Student: How does a binder hold a helix that mixes greasy side chains with lysine and arginine? That is the problem at this site on an HMA domain-containing protein from Flavobacteriales.

The target: MKRSIKIQNLKCGGCANTIIIQLSKLDGISEVTVNNETDEVSLNYNSEIEFESAKKKLSVLGYPMIGETNSLPKKAKSFVSCAVGRMSK

The starting minibinder: SKEEEEELERDLEYASDEMLAKLREIESLLRKGLFSEGAERFFISEMEMILARQKIVFKEVAGFSDEEAQDLVNKFRNAFINKMERLKKKYQ

The two are predicted to dock like this:
């Protein structure tokens, strides 16, 4: 099954790298891509349970879906995630 | 507040850019064969000073607990150390 999620706090290519690495580690998640122009994460998933895990992981990394709460802690987490991603290249 | 958000964003962007600049300096020294163990200790010390400041920002501005702030700092540290080690291997 394939799905795209529109997210918040996607600022740079380092963010994309962190998202791809971290979501690809999840069971039943594959073919993770990030579109920086549309702020969308696309992935293949095996079940709704695994999709919910992917959504939760995005929120924990600081990239909540459009419509979810985007508090200061979430914004701070996204900056850390982005910096980590830039350094991981 | 909006002012707090803007301050947080500036602090994080500045720290992030400063750490990447340190990694570029490390790479420059490695290319020249000038990256000693003393240089490594210096850059690790510089990184730790940046992270100590960032921990304060995480707690005081973003409202993280000490444990949450330390976890974020550790992610920064690990990313920096891992990149530095990859650069060292690249120029061996």
């Amino acid at each position: 099954m394939k799905r795209s999620i529109k997210i918040q706090n996607l600022k740079c290519g380092g963010c994309a790298n962190t998202i791809i690495i971290q979501l690809s580690k999840l069971d039943g998640i594959s073919e993770v891509t990030v579109n920086n122009e549309t702020d969308e994460v696309s992935l293949n998933y095996n079940s709704e349970i695994e999709f919910e895990s992917a959504k939760k992981k995005l929120s924990v990394l600081g990239y909540p879906m459009i419509g979810e709460t985007n508090s200061l802690p979430k914004k701070a987490k996204s900056f850390v995630s982005c910096a980590v991603g830039r350094m991981s290249k | 507040s909006k002012e707090e958000e803007e301050e947080l964003e500036r602090d994080l962007e500045y720290a992030s850019d400063e750490m990447l600049a340190k990694l570029r300096e490390i790479e420059s020294l490695l290319r020249k064969g000038l990256f000693s163990e003393g240089a490594e200790r210096f850059f690790i010390s510089e990184m730790e000073m940046i992270l100590a400041r960032q921990k304060i920002v995480f707690k005081e501005v973003a409202g993280f607990s000490d444990e949450e702030a330390q976890d974020l700092v550790n992610k920064f540290r690990n990313a920096f150390i891992n990149k530095m080690e990859r650069l060292k291997k690249k120029y061996q």

Tutor: It has to cover nonpolar surface while accommodating positive charges. The structures and binding effects we discuss all come from computation, with nothing measured. Each candidate carries binder mutations and is compared with the best design so far, the reference.

Student: Does L12→T + F76→M bring stronger binding than the starting design?

Tutor: Yes, stronger binding is predicted, and this becomes the reference. In the first helix, T12 keeps target F79 but lets go of A76. In the third, F76 lies against target V80, A83 and M87, whereas methionine keeps only V80. Slimmer side chains may seat better, though neither mutation can be credited separately.

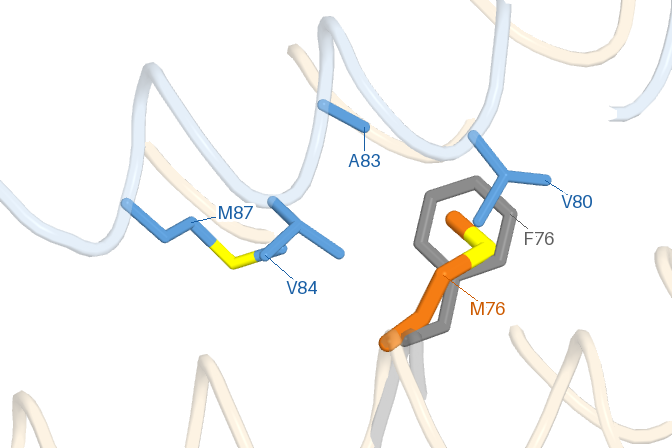
F76→M beside target V80, A83, V84 and M87, with the old side chain gray, the new one orange and target residues blue. The close-ups each come from a single predicted structure, whose polar contacts are dashed; the description keeps to bonds found in a majority of the models.

Student: Could L20→V give a tighter hold?

Tutor: No, the predicted hold is far looser. L20, in the first helix, rests on target R86 and M87. With valine the binder cannot be placed reliably, so insufficient reach is only a possible explanation.

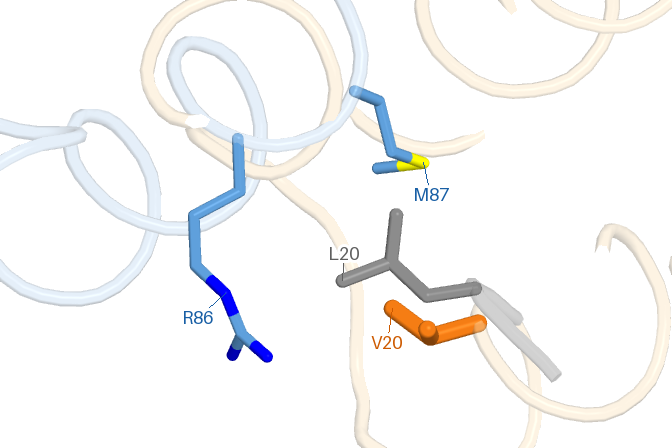
L20→V laid onto the earlier design's pose, beside target R86 and M87.

Student: With E9→Q + A79→L, should we expect improvement?

Tutor: No, expect a steep decline. In the reference, binder E9 pairs with target K11 and touches F79, while third-helix A79 sits against target V84 and M87. The candidate has no trustworthy bound structure; lost charge, added bulk or both could be responsible.

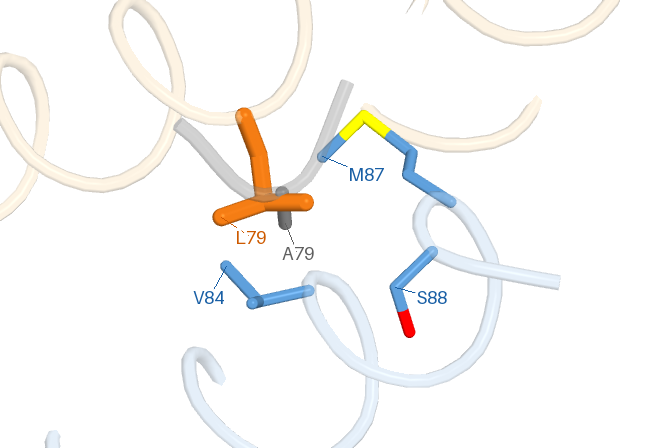
A79→L beside target V84, M87 and S88.

Student: Does L8→V strengthen binding?

Tutor: No, computed binding roughly matches the reference. This first-helix position keeps target A76 and F79 but loses target L72. Binder E5 picks up that leucine, perhaps compensating.

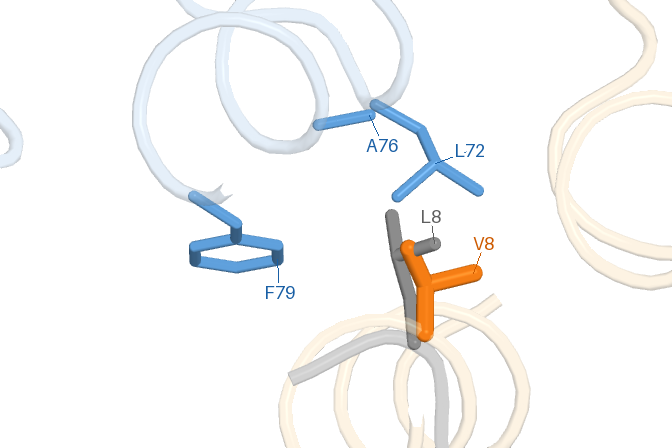
L8→V beside target L72, A76 and F79.

Student: Could E9→R + M19→F tighten the hold?

Tutor: No, the modelled hold stays similar, so neither is kept. Along the first helix, R9 retains target F79 without the K11 salt bridge, and F19 meets target M87 as methionine does. That bridge seems dispensable, unless the mutations offset each other.

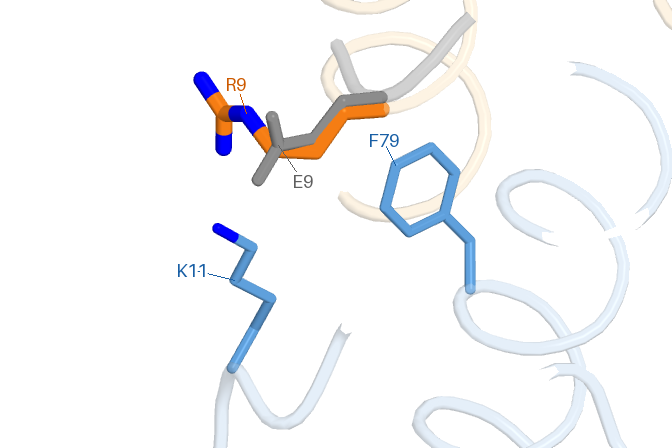
E9→R beside target K11 and F79.

Student: If we introduce E18→R + F58→L, should the binder improve?

Tutor: Yes, expect a large improvement, and both carry forward. Position 18 has no lasting target contact either way, and second-helix position 58 touches target V80 with either side chain. Binder E4, E5 and T12 gain target L72, F79 and V80 respectively, while binder L8 loses target A76. The smaller leucine may let the first helix settle differently, but an indirect effect of R18 is also possible.

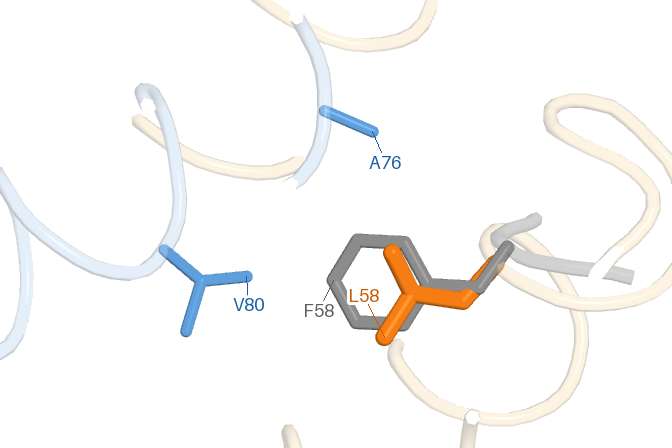
F58→L beside target A76 and V80.

Student: Does L8→T + D17→K bind more strongly than this new reference?

Tutor: No, predicted binding weakens. T8 trades target L72 for A76. Further along that helix, D17's salt bridge to target R86 disappears, as does binder S16's hydrogen bond to it. Lysine probably suits a neighboring arginine poorly, though threonine may share the blame.

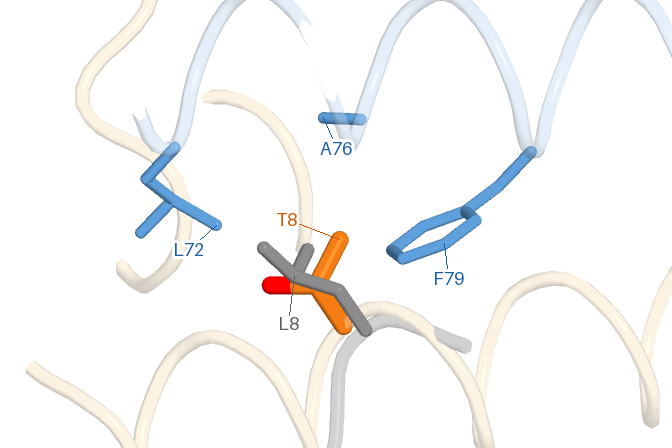
L8→T beside target L72, A76 and F79.

Student: Could L20→D + A79→N give a firmer grip?

Tutor: No, the computed grip is much looser. D20 loses target R86 and only grazes M87, while N79 still meets target V84 and M87. Binder K83 gains contact with that methionine, but binder L23 loses it and L58 leaves target V80. Polar groups seem ill suited to this greasy patch.

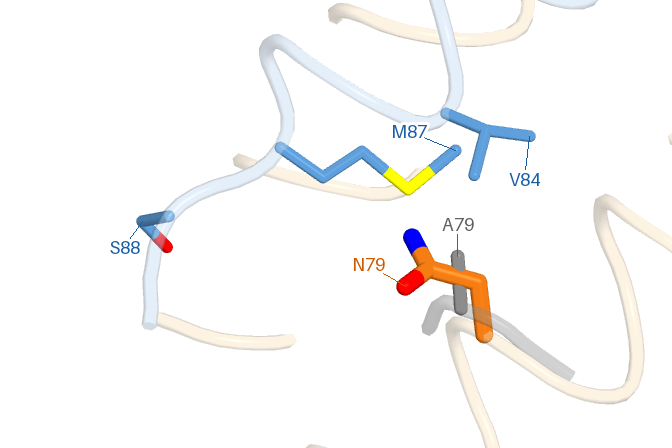
A79→N beside target V84, M87 and S88.

Student: Should we expect A62→V to help?

Tutor: No, expect a decline. This second-helix alanine just brushes target L72, P73 and A76, and valine presses against them. Meanwhile binder T12 and L58 lose target V80, suggesting that the extra bulk props the surfaces apart.

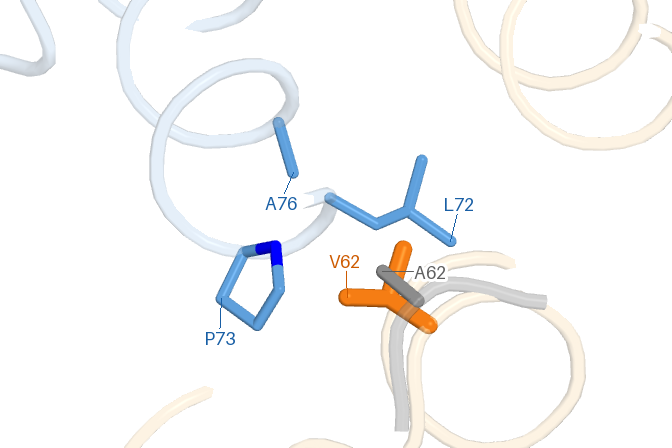
A62→V beside target L72, P73 and A76.

Student: Does M19→F + K83→W make binding stronger?

Tutor: No, modelled binding weakens sharply. F19 adds target A83. In the third helix, W83 leans on target M87, giving up lysine's hydrogen bond to the target K89 backbone, and binder L20 loses M87. Since F19 is tolerated alongside R9, tryptophan is the likelier cause, though it is not isolated.

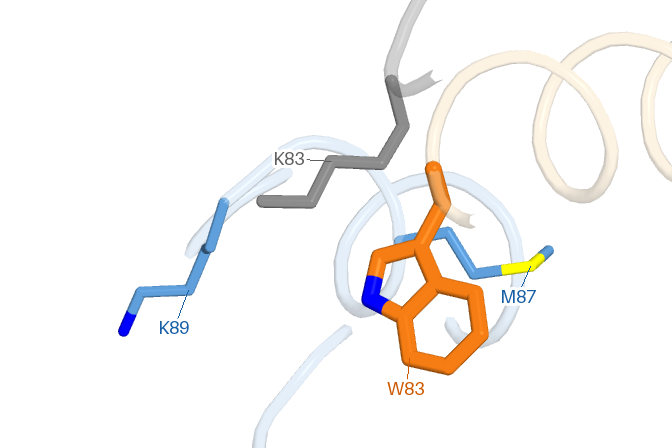
K83→W beside target M87 and K89.

Student: Could L8→E + M76→Y hold the target more tightly?

Tutor: No, a far looser hold is predicted. E8 keeps target L72 but loses F79, and binder E9 takes over target K75 from E5. Y76 reaches target V80, A83 and M87, like the original phenylalanine. A charge on nonpolar surface, a crowding ring or both may cost more than the new contacts repay.

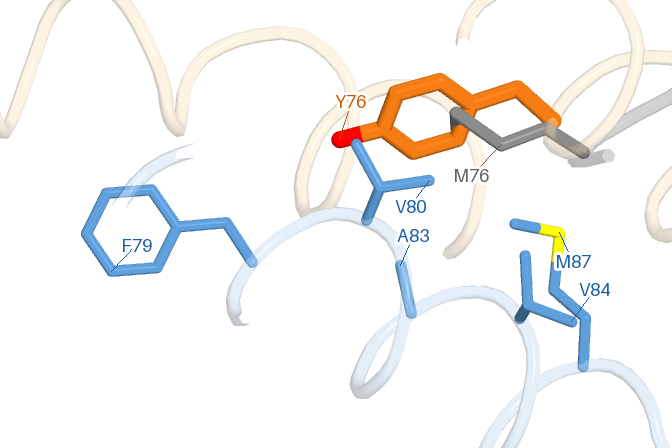
M76→Y beside target F79, V80, A83, V84 and M87.

Student: If we introduce L72→W in the binder, should it improve?

Tutor: Yes, improvement is expected, and this becomes the reference. The third-helix leucine touches only target V80, whereas tryptophan also spans target L61 and K77. Its broad ring plausibly covers more nonpolar surface, including the lysine's carbon chain. Binder E68 also gains a salt bridge with that lysine.

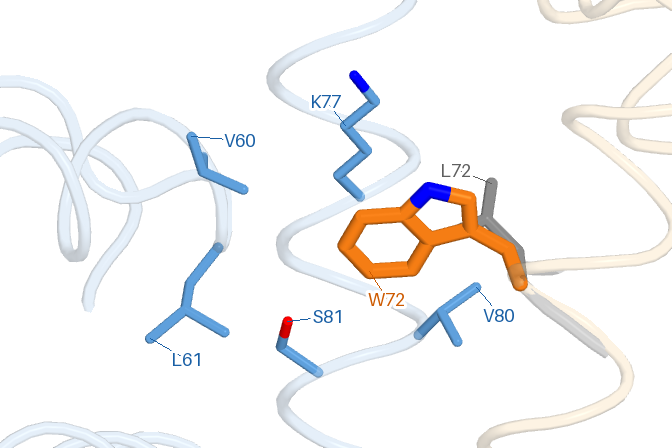
L72→W beside target V60, L61, K77, V80 and S81.

Student: Does L8→F + D17→N yield stronger binding?

Tutor: No, predicted binding is much weaker. F8 keeps target A76 and F79, but both it and binder E4 lose target L72. N17 offers target R86 a hydrogen bond in place of a salt bridge. Either an awkward ring or the missing charge could matter.

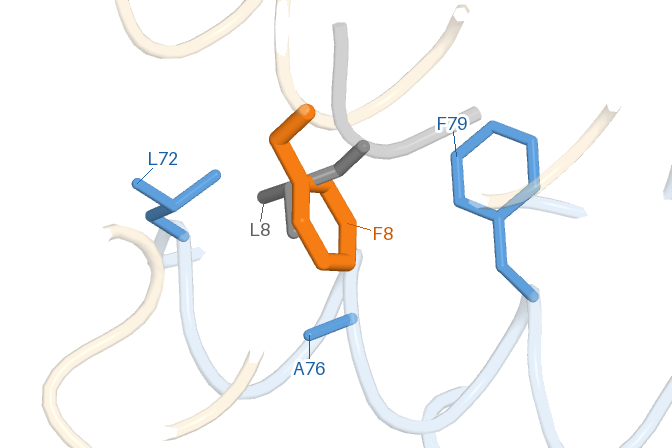
L8→F beside target L72, A76 and F79.

Student: Could W72→K + R86→K tighten the binder's grip?

Tutor: No, the modelled grip loosens greatly. K72 retains target K77 and V80 but loses L61, and it brings like charges together. Binder R86, in the third helix, hydrogen-bonds to the backbone of target M87 and S88, where lysine makes no persistent contact. Both losses may contribute.

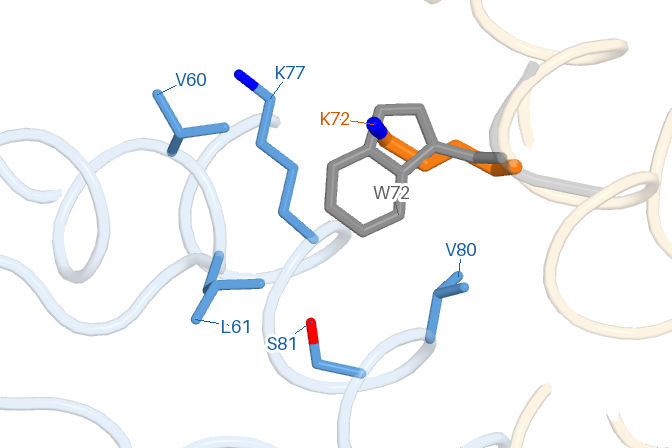
W72→K beside target V60, L61, K77, V80 and S81.

Student: Should E4→W make a better binder?

Tutor: No, expect a large decline. E4, early in the first helix, lies against target L72. The tryptophan candidate has no dependable placement, so contacts cannot explain the drop.

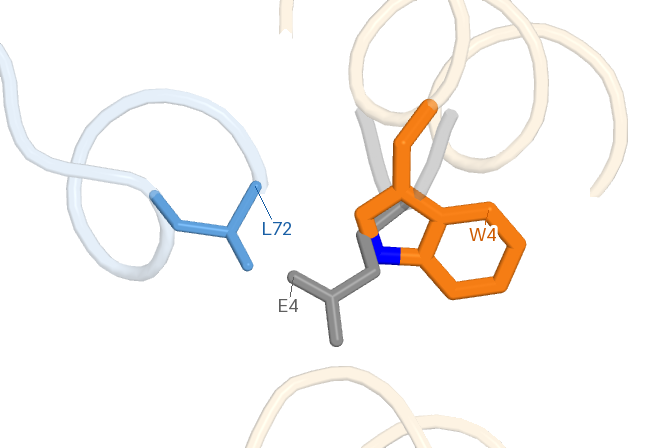
E4→W laid onto the earlier design's pose, beside target L72.

Student: Does E68→Y bind more strongly than the reference?

Tutor: No, computed binding falls steeply. This third-helix tyrosine touches target K77 and hydrogen-bonds to the target V60 backbone, but the salt bridge is gone. Binder E4 and L8 also lose target L72. The charge pair appears more valuable than its replacements.

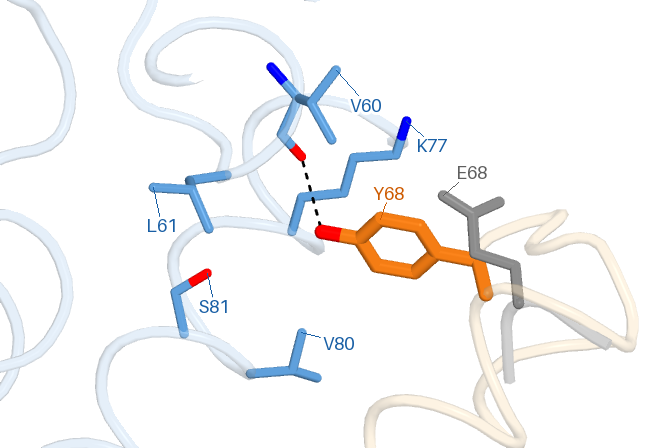
E68→Y beside target V60, L61, K77, V80 and S81, with the old binder laid onto the new pose.

Student: Could A79→L alone give a tighter hold?

Tutor: No, the predicted hold is far looser. Leucine adds target S88 to V84 and M87, yet binder L20 loses target R86, and binder E4 and L8 lose target L72. Bulk here probably shifts the whole binder, which also fits the earlier candidates with leucine or asparagine at this position.

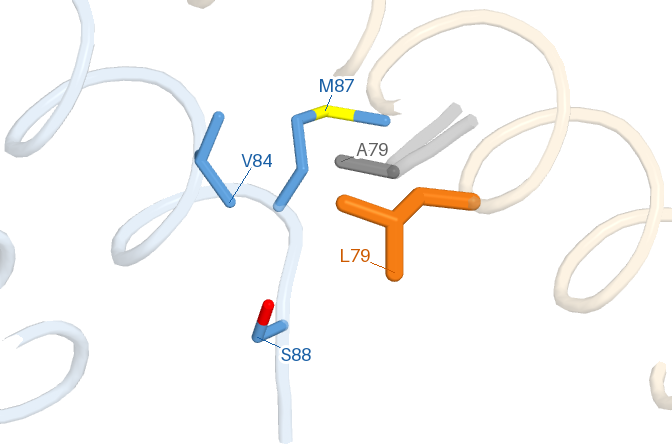
A79→L beside target V84, M87 and S88.

Student: With E4→K + E67→D, should we expect a gain?

Tutor: No, expect no meaningful change, so the reference stands. K4 touches target L72 as glutamate does, and third-helix position 67 has no stable target contact either way. Shape may matter more than charge at position 4.

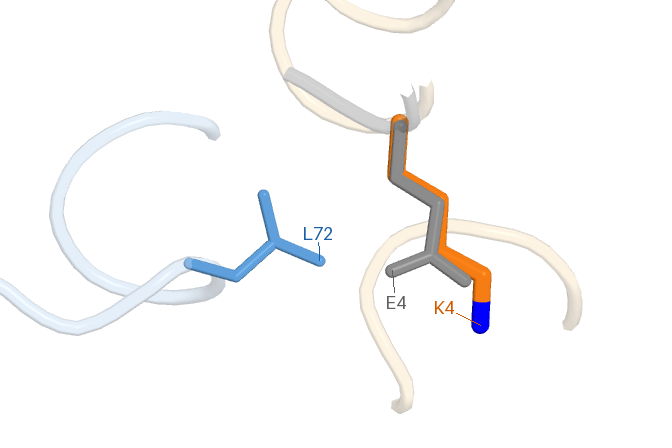
E4→K beside target L72.

Student: Which design ranks highest overall?

Tutor: The one carrying L12→T + E18→R + F58→L + L72→W + F76→M. It is predicted to bind far better than the start, with a confidently modelled interface.

Its sequence: SKEEEEELERDTEYASDRMLAKLREIESLLRKGLFSEGAERFFISEMEMILARQKIVLKEVAGFSDEEAQDWVNKMRNAFINKMERLKKKYQ

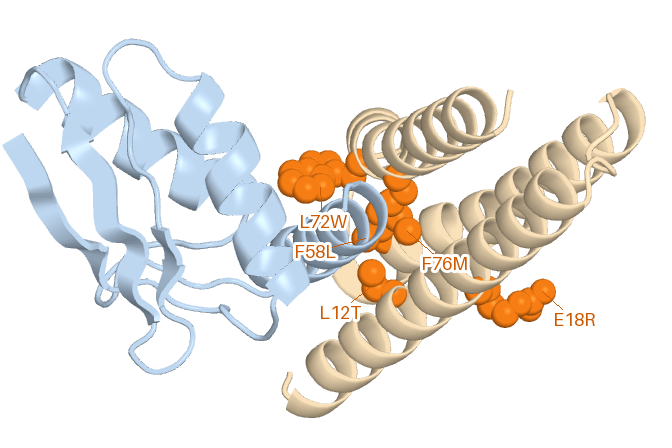
The final complex, with the target pale blue, the binder pale orange and side chains that differ from the start as orange spheres.

Student: So what does this target want from a binder?

Tutor: The predictions favor closely fitted nonpolar cover along its helix. Binder L8 covers target L72, A76 and F79, with valine tolerated, and loop residue F64 covers target P73, A76 and K77. Moderately sized T12, L58 and M76 surround target V80, although each enters alongside another mutation. Binder M19, L20 and L23 gather around target M87, and a broad aromatic at binder 72 reaches target L61.

Around that core, they favor acids at binder 17 and 68, facing target R86 and K77, and donors at binder 83 and 86 for the target's backbone from M87 to K89. Of these polar positions, only 68 is tested alone.

They disfavor enlarging binder A62 or A79, shortening L20, putting tryptophan at position 4, or giving up those two acids. A larger side chain can touch more of the target and still lower predicted binding, apparently by pulling the rest of the interface out of place.